How can an antibody grip a surface where exposed aromatic rings lie beside a loop carrying both kinds of charge? Rings offer nonpolar packing, while charged and polar groups need partners to replace the water they lose. This is the problem posed by a cold-shock protein from Pandoraea sputorum.

Target sequence: MPRGTVKSFDKVKGFGYITPEGGDSAAQGIYVNASAIAPPSPEPRELTEGQTVFYQIVKDPRGHVQAAYVRVVESV

Starting antibody Fv: VH: EVQLVESGGGLVQPGRSLRLSCTTSGFTFSSSSMSWFRQAPGKGLEWVGFISTKEYGGTAEYAAFVKGRFTISRDDSRSIAYLQMTSLKPEDTAVYYCSRLSPPSPENEYWGQGTLVTVSS VL: DILMTQTPLSLSVTPGQPASISCKSSQSLLREFLTTYLYWYLQKPGQSPQLLIYEASKRASGVPERFSGSGSGTDFTLKIRRVEAEDVGVYYCMQALESPITFGQGTKVEIK

Predicted complex (target, then binder):
Amino acid sequence: MPRGTVKSFDKVKGFGYITPEGGDSAAQGIYVNASAIAPPSPEPRELTEGQTVFYQIVKDPRGHVQAAYVRVVESV
Amino acid sequence: EVQLVESGGGLVQPGRSLRLSCTTSGFTFSSSSMSWFRQAPGKGLEWVGFISTKEYGGTAEYAAFVKGRFTISRDDSRSIAYLQMTSLKPEDTAVYYCSRLSPPSPENEYWGQGTLVTVSS
Amino acid sequence: DILMTQTPLSLSVTPGQPASISCKSSQSLLREFLTTYLYWYLQKPGQSPQLLIYEASKRASGVPERFSGSGSGTDFTLKIRRVEAEDVGVYYCMQALESPITFGQGTKVEIK
Repeated sequence: MPRGTVKSFDKVKGFGYITPEGGDSAAQGIYVNASAIAPPSPEPRELTEGQTVFYQIVKDPRGHVQAAYVRVVESV
Repeated sequence: EVQLVESGGGLVQPGRSLRLSCTTSGFTFSSSSMSWFRQAPGKGLEWVGFISTKEYGGTAEYAAFVKGRFTISRDDSRSIAYLQMTSLKPEDTAVYYCSRLSPPSPENEYWGQGTLVTVSS
Repeated sequence: DILMTQTPLSLSVTPGQPASISCKSSQSLLREFLTTYLYWYLQKPGQSPQLLIYEASKRASGVPERFSGSGSGTDFTLKIRRVEAEDVGVYYCMQALESPITFGQGTKVEIK
């Protein structure tokens, strides 16, 4: 299951980017839409820079990749 | 300034081959998936296929009508996408467009001006 | 394949009046935890298609506010609040949820 770190998330526009684990933090990262955030999640659905997440990759017929089924990893 | 310029169109006889080129500049080609569309004269838009980036395998997908006759490829060093067409039929007559479709983020989408392919005796 | 059906196929509008174009998909485009892969394009006479609306309702960069998109599931609508002469051309809806990418038949908008 892919894991990564939230690089950025625009709470007004409802999208952001995830840096994959082991990925280049200077790269833009993998697009994530607020609608891709799976329960349990805060309301409104949003992410915060620096959060660790699990996610899946979805490819579309335009050849684009984005994160789906995104879940924030809870720390104890 | 972003540019996409299709070239290689023209009049060809049925059964022949033609290679279209999509020459690009002004964006990072190697990190962009590239798509081909066509539009028969007076008709609507039809998807031909796309090619992914090398990061995601550099693989292509095609519409069913292609039936193995077309091949999409890319040359990242020259920033060119190709559409190799073989066994051309009159129904392949169309303006062919290359495009870098909008990524999921609100970035710009780019289309070339198209190149006309006419398949006729 | 997901079939996209547009209505009307032709629309003649007096400048300054509203216009509305419907697009229906043969399958729901709604997927839990995914964006809506529904797009609207305008192809002006003699030009390449240009993106107007992405993700059903979001205006592309540089698109005037008079254009708006709405809808979910199988039923989508493009509205032009006040049609201007520069808005003439053929409008297409497109789905990119599943391969193959498919377009509606197009709606020709012209000024009367």

All structures and outcomes here come from prediction, not measurement. Binder residues are marked HC (heavy chain) or LC (light chain), unmarked residues are the target's, and numbering is sequential along each chain.

Initially, both chains surround the target loop bearing R62, CDR-H3 reaches the aromatic F15, Y17 and Y31, and LC F33 rests against A36, A38, P39 and Y69.

## Mutant 1

What happens when HC S102D/P104L in CDR-H3 joins LC Y37K in CDR-L1? The calculation finds little difference, so the starting design remains the current lead. The aspartate loses serine's backbone hydrogen bonds to R62 and H64, and the leucine gives up proline's hold on Y31. The lysine forms a salt bridge with D60, as does HC E109 with R62, perhaps offsetting those losses.

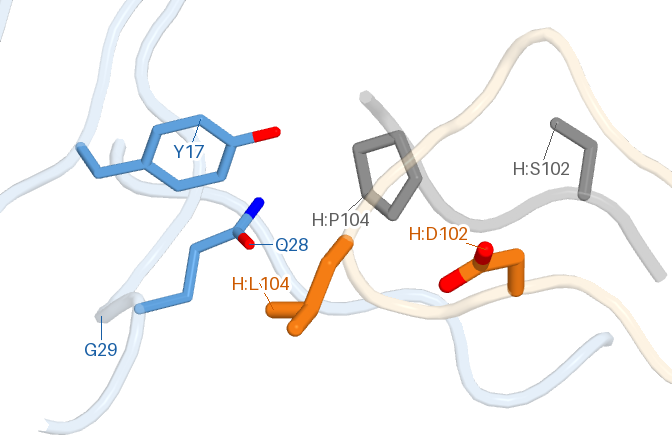
HC S102D/P104L near Y17, Q28 and G29, with the old binder overlaid on the new pose, old side chains gray, new ones orange and target residues blue. Throughout, dashed lines are the polar contacts of just the one model drawn; the text goes by what most predictions agree on, which may be fewer bonds.

## Mutant 2

Does adding a hydroxyl through LC F33Y matter? In silico it is neutral, and phenylalanine stays. Tyrosine covers the same patch, suggesting that the shared ring does the work.

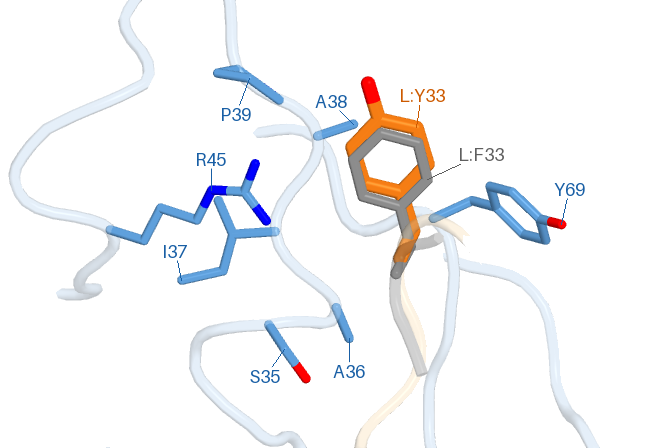
LC F33Y beside A36, A38, P39 and Y69.

## Mutant 3

What about HC P106L, which removes a CDR-H3 proline? It is computed to be about level with the current lead and is dropped. Neither residue touches the target consistently, so leucine's nonpolar surface apparently goes unused.

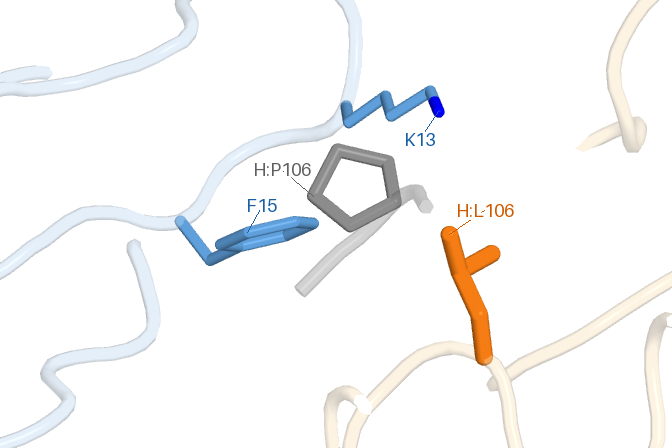
HC P106L with K13 and F15, the old binder overlaid on the new pose.

## Mutant 4

How does CDR-H3 take the larger side chains of HC L101Y/P103L? This mutant outperforms in silico and becomes the current lead. The tyrosine keeps the contact with R62 and adds packing and a backbone hydrogen bond to H64. Where proline only grazed H64, leucine lies against Y31, D60 and H64. The pose shifts, letting HC T53 bond backbone to backbone with G63. Better burial of the target's rings may explain the gain, though the two changes share the credit.

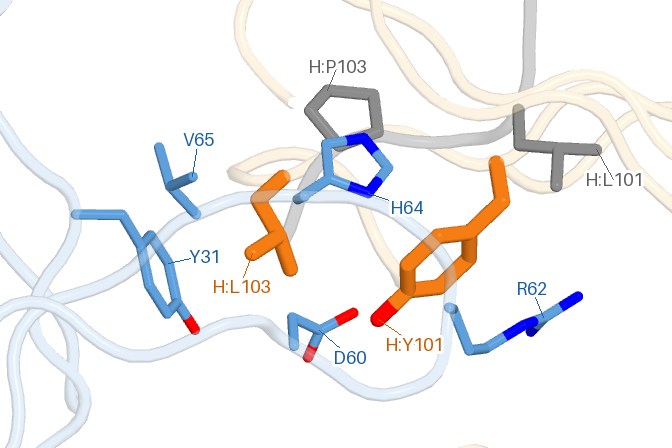
HC L101Y/P103L among Y31, D60, R62 and H64.

## Mutant 5

Can a small polar residue serve there, as in HC L103S? The calculation disfavors it. Serine loses Y31 and D60 and scarcely reaches H64, while HC T53 no longer bonds to G63. Leucine's nonpolar bulk seems to matter, and it stays.

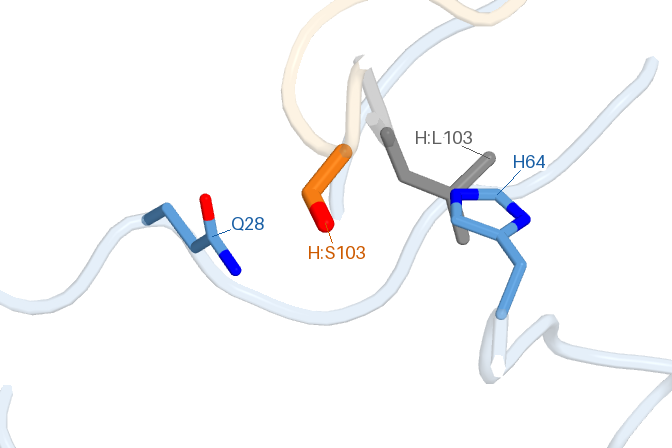
HC L103S with Q28 and H64, the old binder overlaid on the new pose.

## Mutant 6

What follows from HC S33N/P104M, spanning CDR-H1 and CDR-H3? The pair is computed to be unfavorable and is discarded. Asparagine preserves serine's hydrogen bond to the R62 backbone, but methionine touches only Y17, where proline also met F15 and Y31. A long, flexible side chain may fit these rings poorly, although neither change is tested alone.

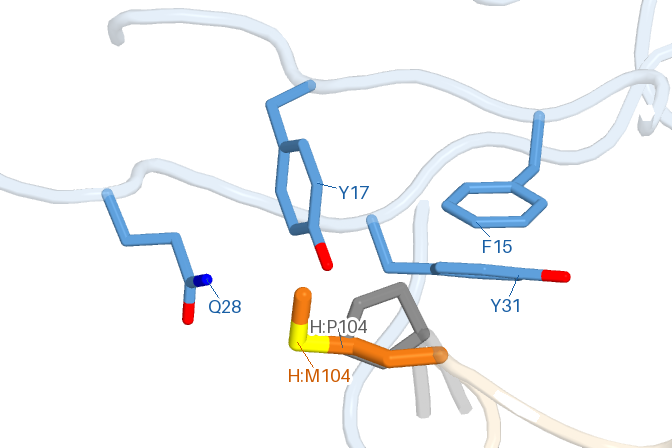
HC P104M near F15, Y17 and Y31.

## Mutant 7

How does the shorter hydrophobic residue of HC L103V compare? It underperforms the current lead in silico. Valine retains Y31 and H64 but misses D60, and the bonds from HC T53 to G63 disappear. Being nonpolar appears insufficient without leucine's reach or shape.

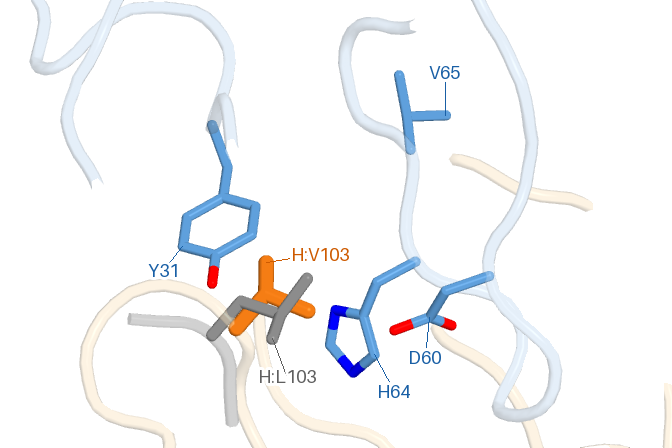
HC L103V beside Y31, D60 and H64.

## Mutant 8

And leucine's isomer, HC L103I, together with LC Y39Q in CDR-L1? This combination is disfavored by the calculation and set aside. Isoleucine branches next to the backbone, as valine does, and likewise misses D60. Glutamine only brushes R62, against which tyrosine had rested. Either loss could be responsible.

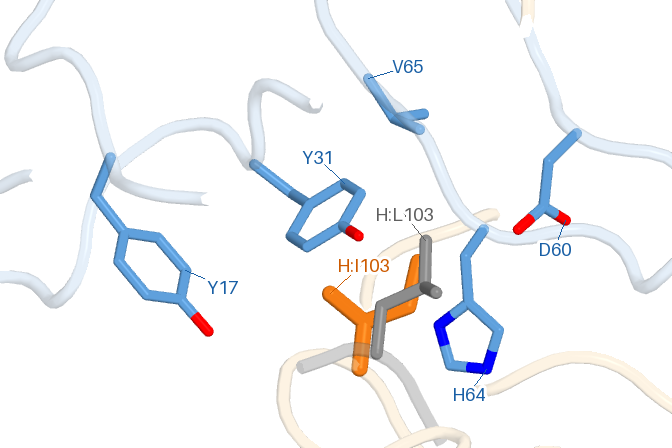
HC L103I with Y17, Y31, D60 and H64.

## Mutant 9

What does removing a CDR-L2 charge through LC E55N do? The computed outcome hardly moves, so glutamate stays. It only skims Y31 and N33, and asparagine makes no lasting contact, consistent with a peripheral position.

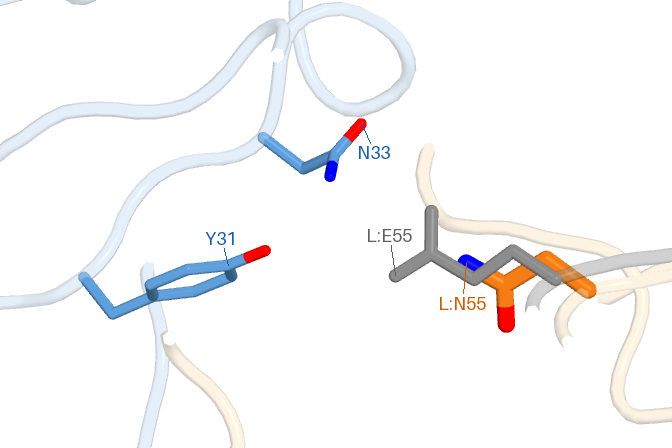
LC E55N near Y31 and N33.

## Mutant 10

How does HC P104A fare alongside LC Y37K/S99A? The calculation favors the trio, which becomes the current lead. HC A104 keeps F15 but releases Y17 and Y31. The lysine merely grazes Q66, whereas tyrosine hydrogen-bonded to D60 and Q66 and lay along the target loop. In CDR-L3, LC A99 just reaches P61, where serine had no stable contact.

Elsewhere, HC S33 moves its hydrogen bond from R62 to G63, HC F50 regains P61, and HC T53 loses its bonds to G63, so those appear dispensable. With so much contact surrendered, the gain has no clear explanation.

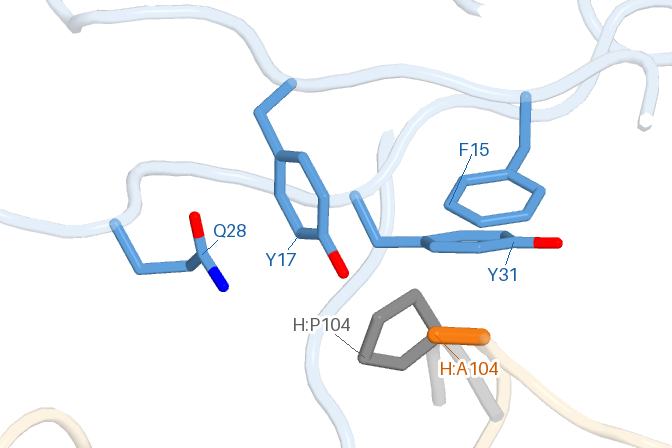
HC P104A beside F15, Y17 and Y31.

## Mutant 11

What comes of making CDR-L1 more hydrophobic with LC T35L? The change is computed to be favorable and joins the current lead. Threonine made only glancing contact with the target's N33 and S35, whereas leucine settles against S35. Its extra length probably closes a gap beside this helical residue.

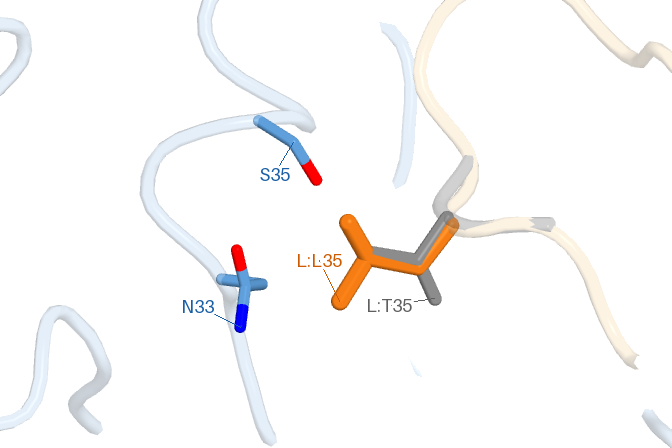
LC T35L next to the target's N33 and S35.

## Mutant 12

Suppose HC L103P is combined with LC K37S/A99D: what then? The mutant underperforms by a wide margin in silico and is dropped. Proline keeps Y31 and H64 but loses Q66, and serine forfeits lysine's light touch on that same residue. Aspartate, like alanine, only skirts P61, but brings a charge with no evident partner. Uncovering Q66 may contribute, though these modest differences hardly explain so large a decline.

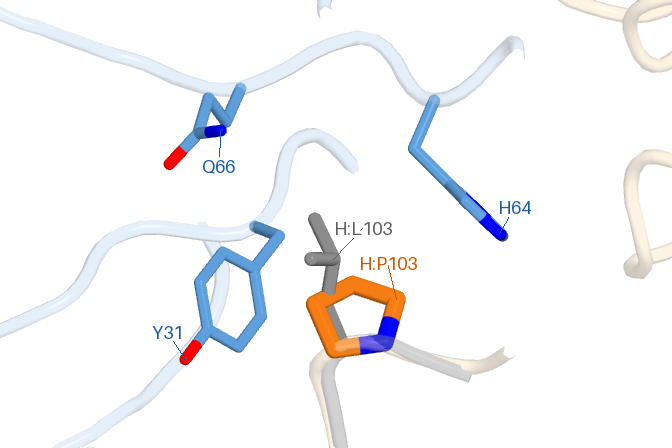
HC L103P with Y31, H64 and Q66.

## Mutant 13

What if HC L103P/A104P restores the original prolines while LC L34G trims CDR-L1? The calculation strongly disfavors this, and the current lead stands. No reliable pose emerges, so new contacts cannot be read. Previously, HC L103 met Y31, H64 and Q66, HC A104 met F15, and LC L34 lightly touched the surface around V58. Stiffening one loop while loosening another may disrupt their joint fit.

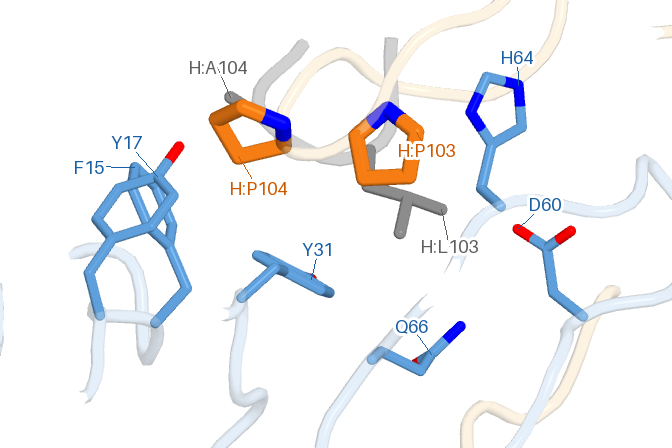
HC L103P/A104P with F15, Y31, H64 and Q66.

## Mutant 14

Does a hydroxyl in CDR-H2, through HC F50Y, make a difference? It performs much like the current lead in silico and is not adopted. Both rings cover P61, R62 and G63, and tyrosine's added contact with K59 brings no apparent benefit.

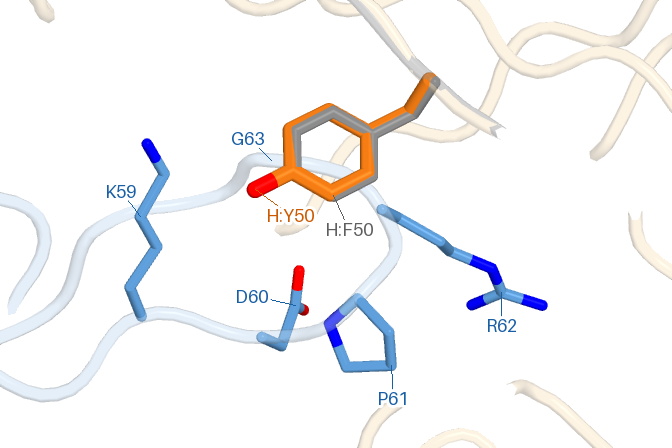
HC F50Y beside K59, P61, R62 and G63.

## Mutant 15

What do HC N108K in CDR-H3 and LC A56V in CDR-L2 bring? They are computed to be neutral and are left out. Neither position engages the target steadily, before or after, so the added charge and bulk probably lie outside the interface.

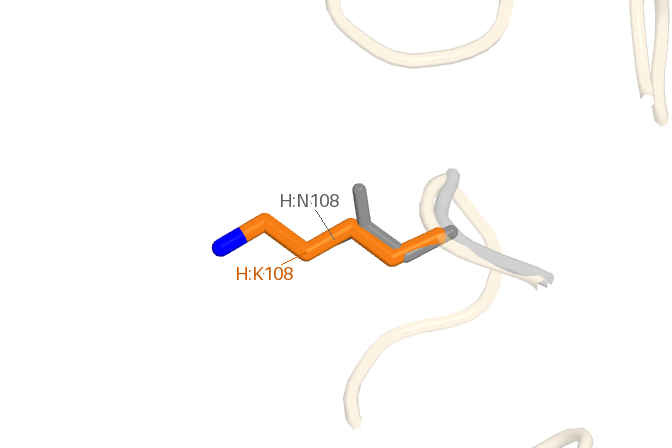
HC N108K, with no target residue near enough to draw.

## What the predictions favor

The best design carries HC L101Y/P103L/P104A and LC T35L/Y37K/S99A. It far outperforms the start in silico, with a confidently predicted interface.

Final sequence: VH: EVQLVESGGGLVQPGRSLRLSCTTSGFTFSSSSMSWFRQAPGKGLEWVGFISTKEYGGTAEYAAFVKGRFTISRDDSRSIAYLQMTSLKPEDTAVYYCSRYSLASPENEYWGQGTLVTVSS VL: DILMTQTPLSLSVTPGQPASISCKSSQSLLREFLLTKLYWYLQKPGQSPQLLIYEASKRASGVPERFSGSGSGTDFTLKIRRVEAEDVGVYYCMQALEAPITFGQGTKVEIK

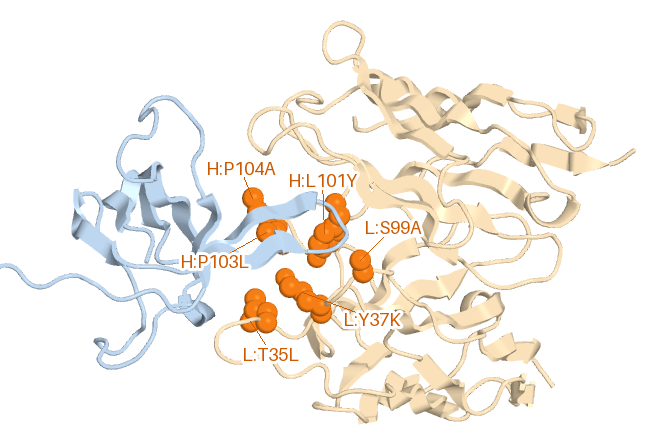
The final complex, with the target pale blue, the binder pale orange and side chains that differ from the start as orange spheres.

The predictions favor enclosing the target's P61 to H64 stretch. Aromatic HC F50 and HC Y101 and aliphatic LC I101 supply packing, small HC S33 hydrogen-bonds to the G63 backbone, and R62 finds an acid in HC E109 and a hydrogen bond from framework LC Y41. Further out, HC Y56 meets G29 and V65, an aromatic ring at LC 33 covers the patch around P39, and leucine is preferred to threonine at LC 35.

The clearest preference is for leucine at HC 103, against Y31, H64 and Q66, with alanine accommodated beside it on F15. The predictions argue against serine or valine at HC 103 and, from combined changes only, against isoleucine or proline. They give no reward for extra hydroxyls at HC 50 or LC 33, or for the changes tried at positions that scarcely reach the target.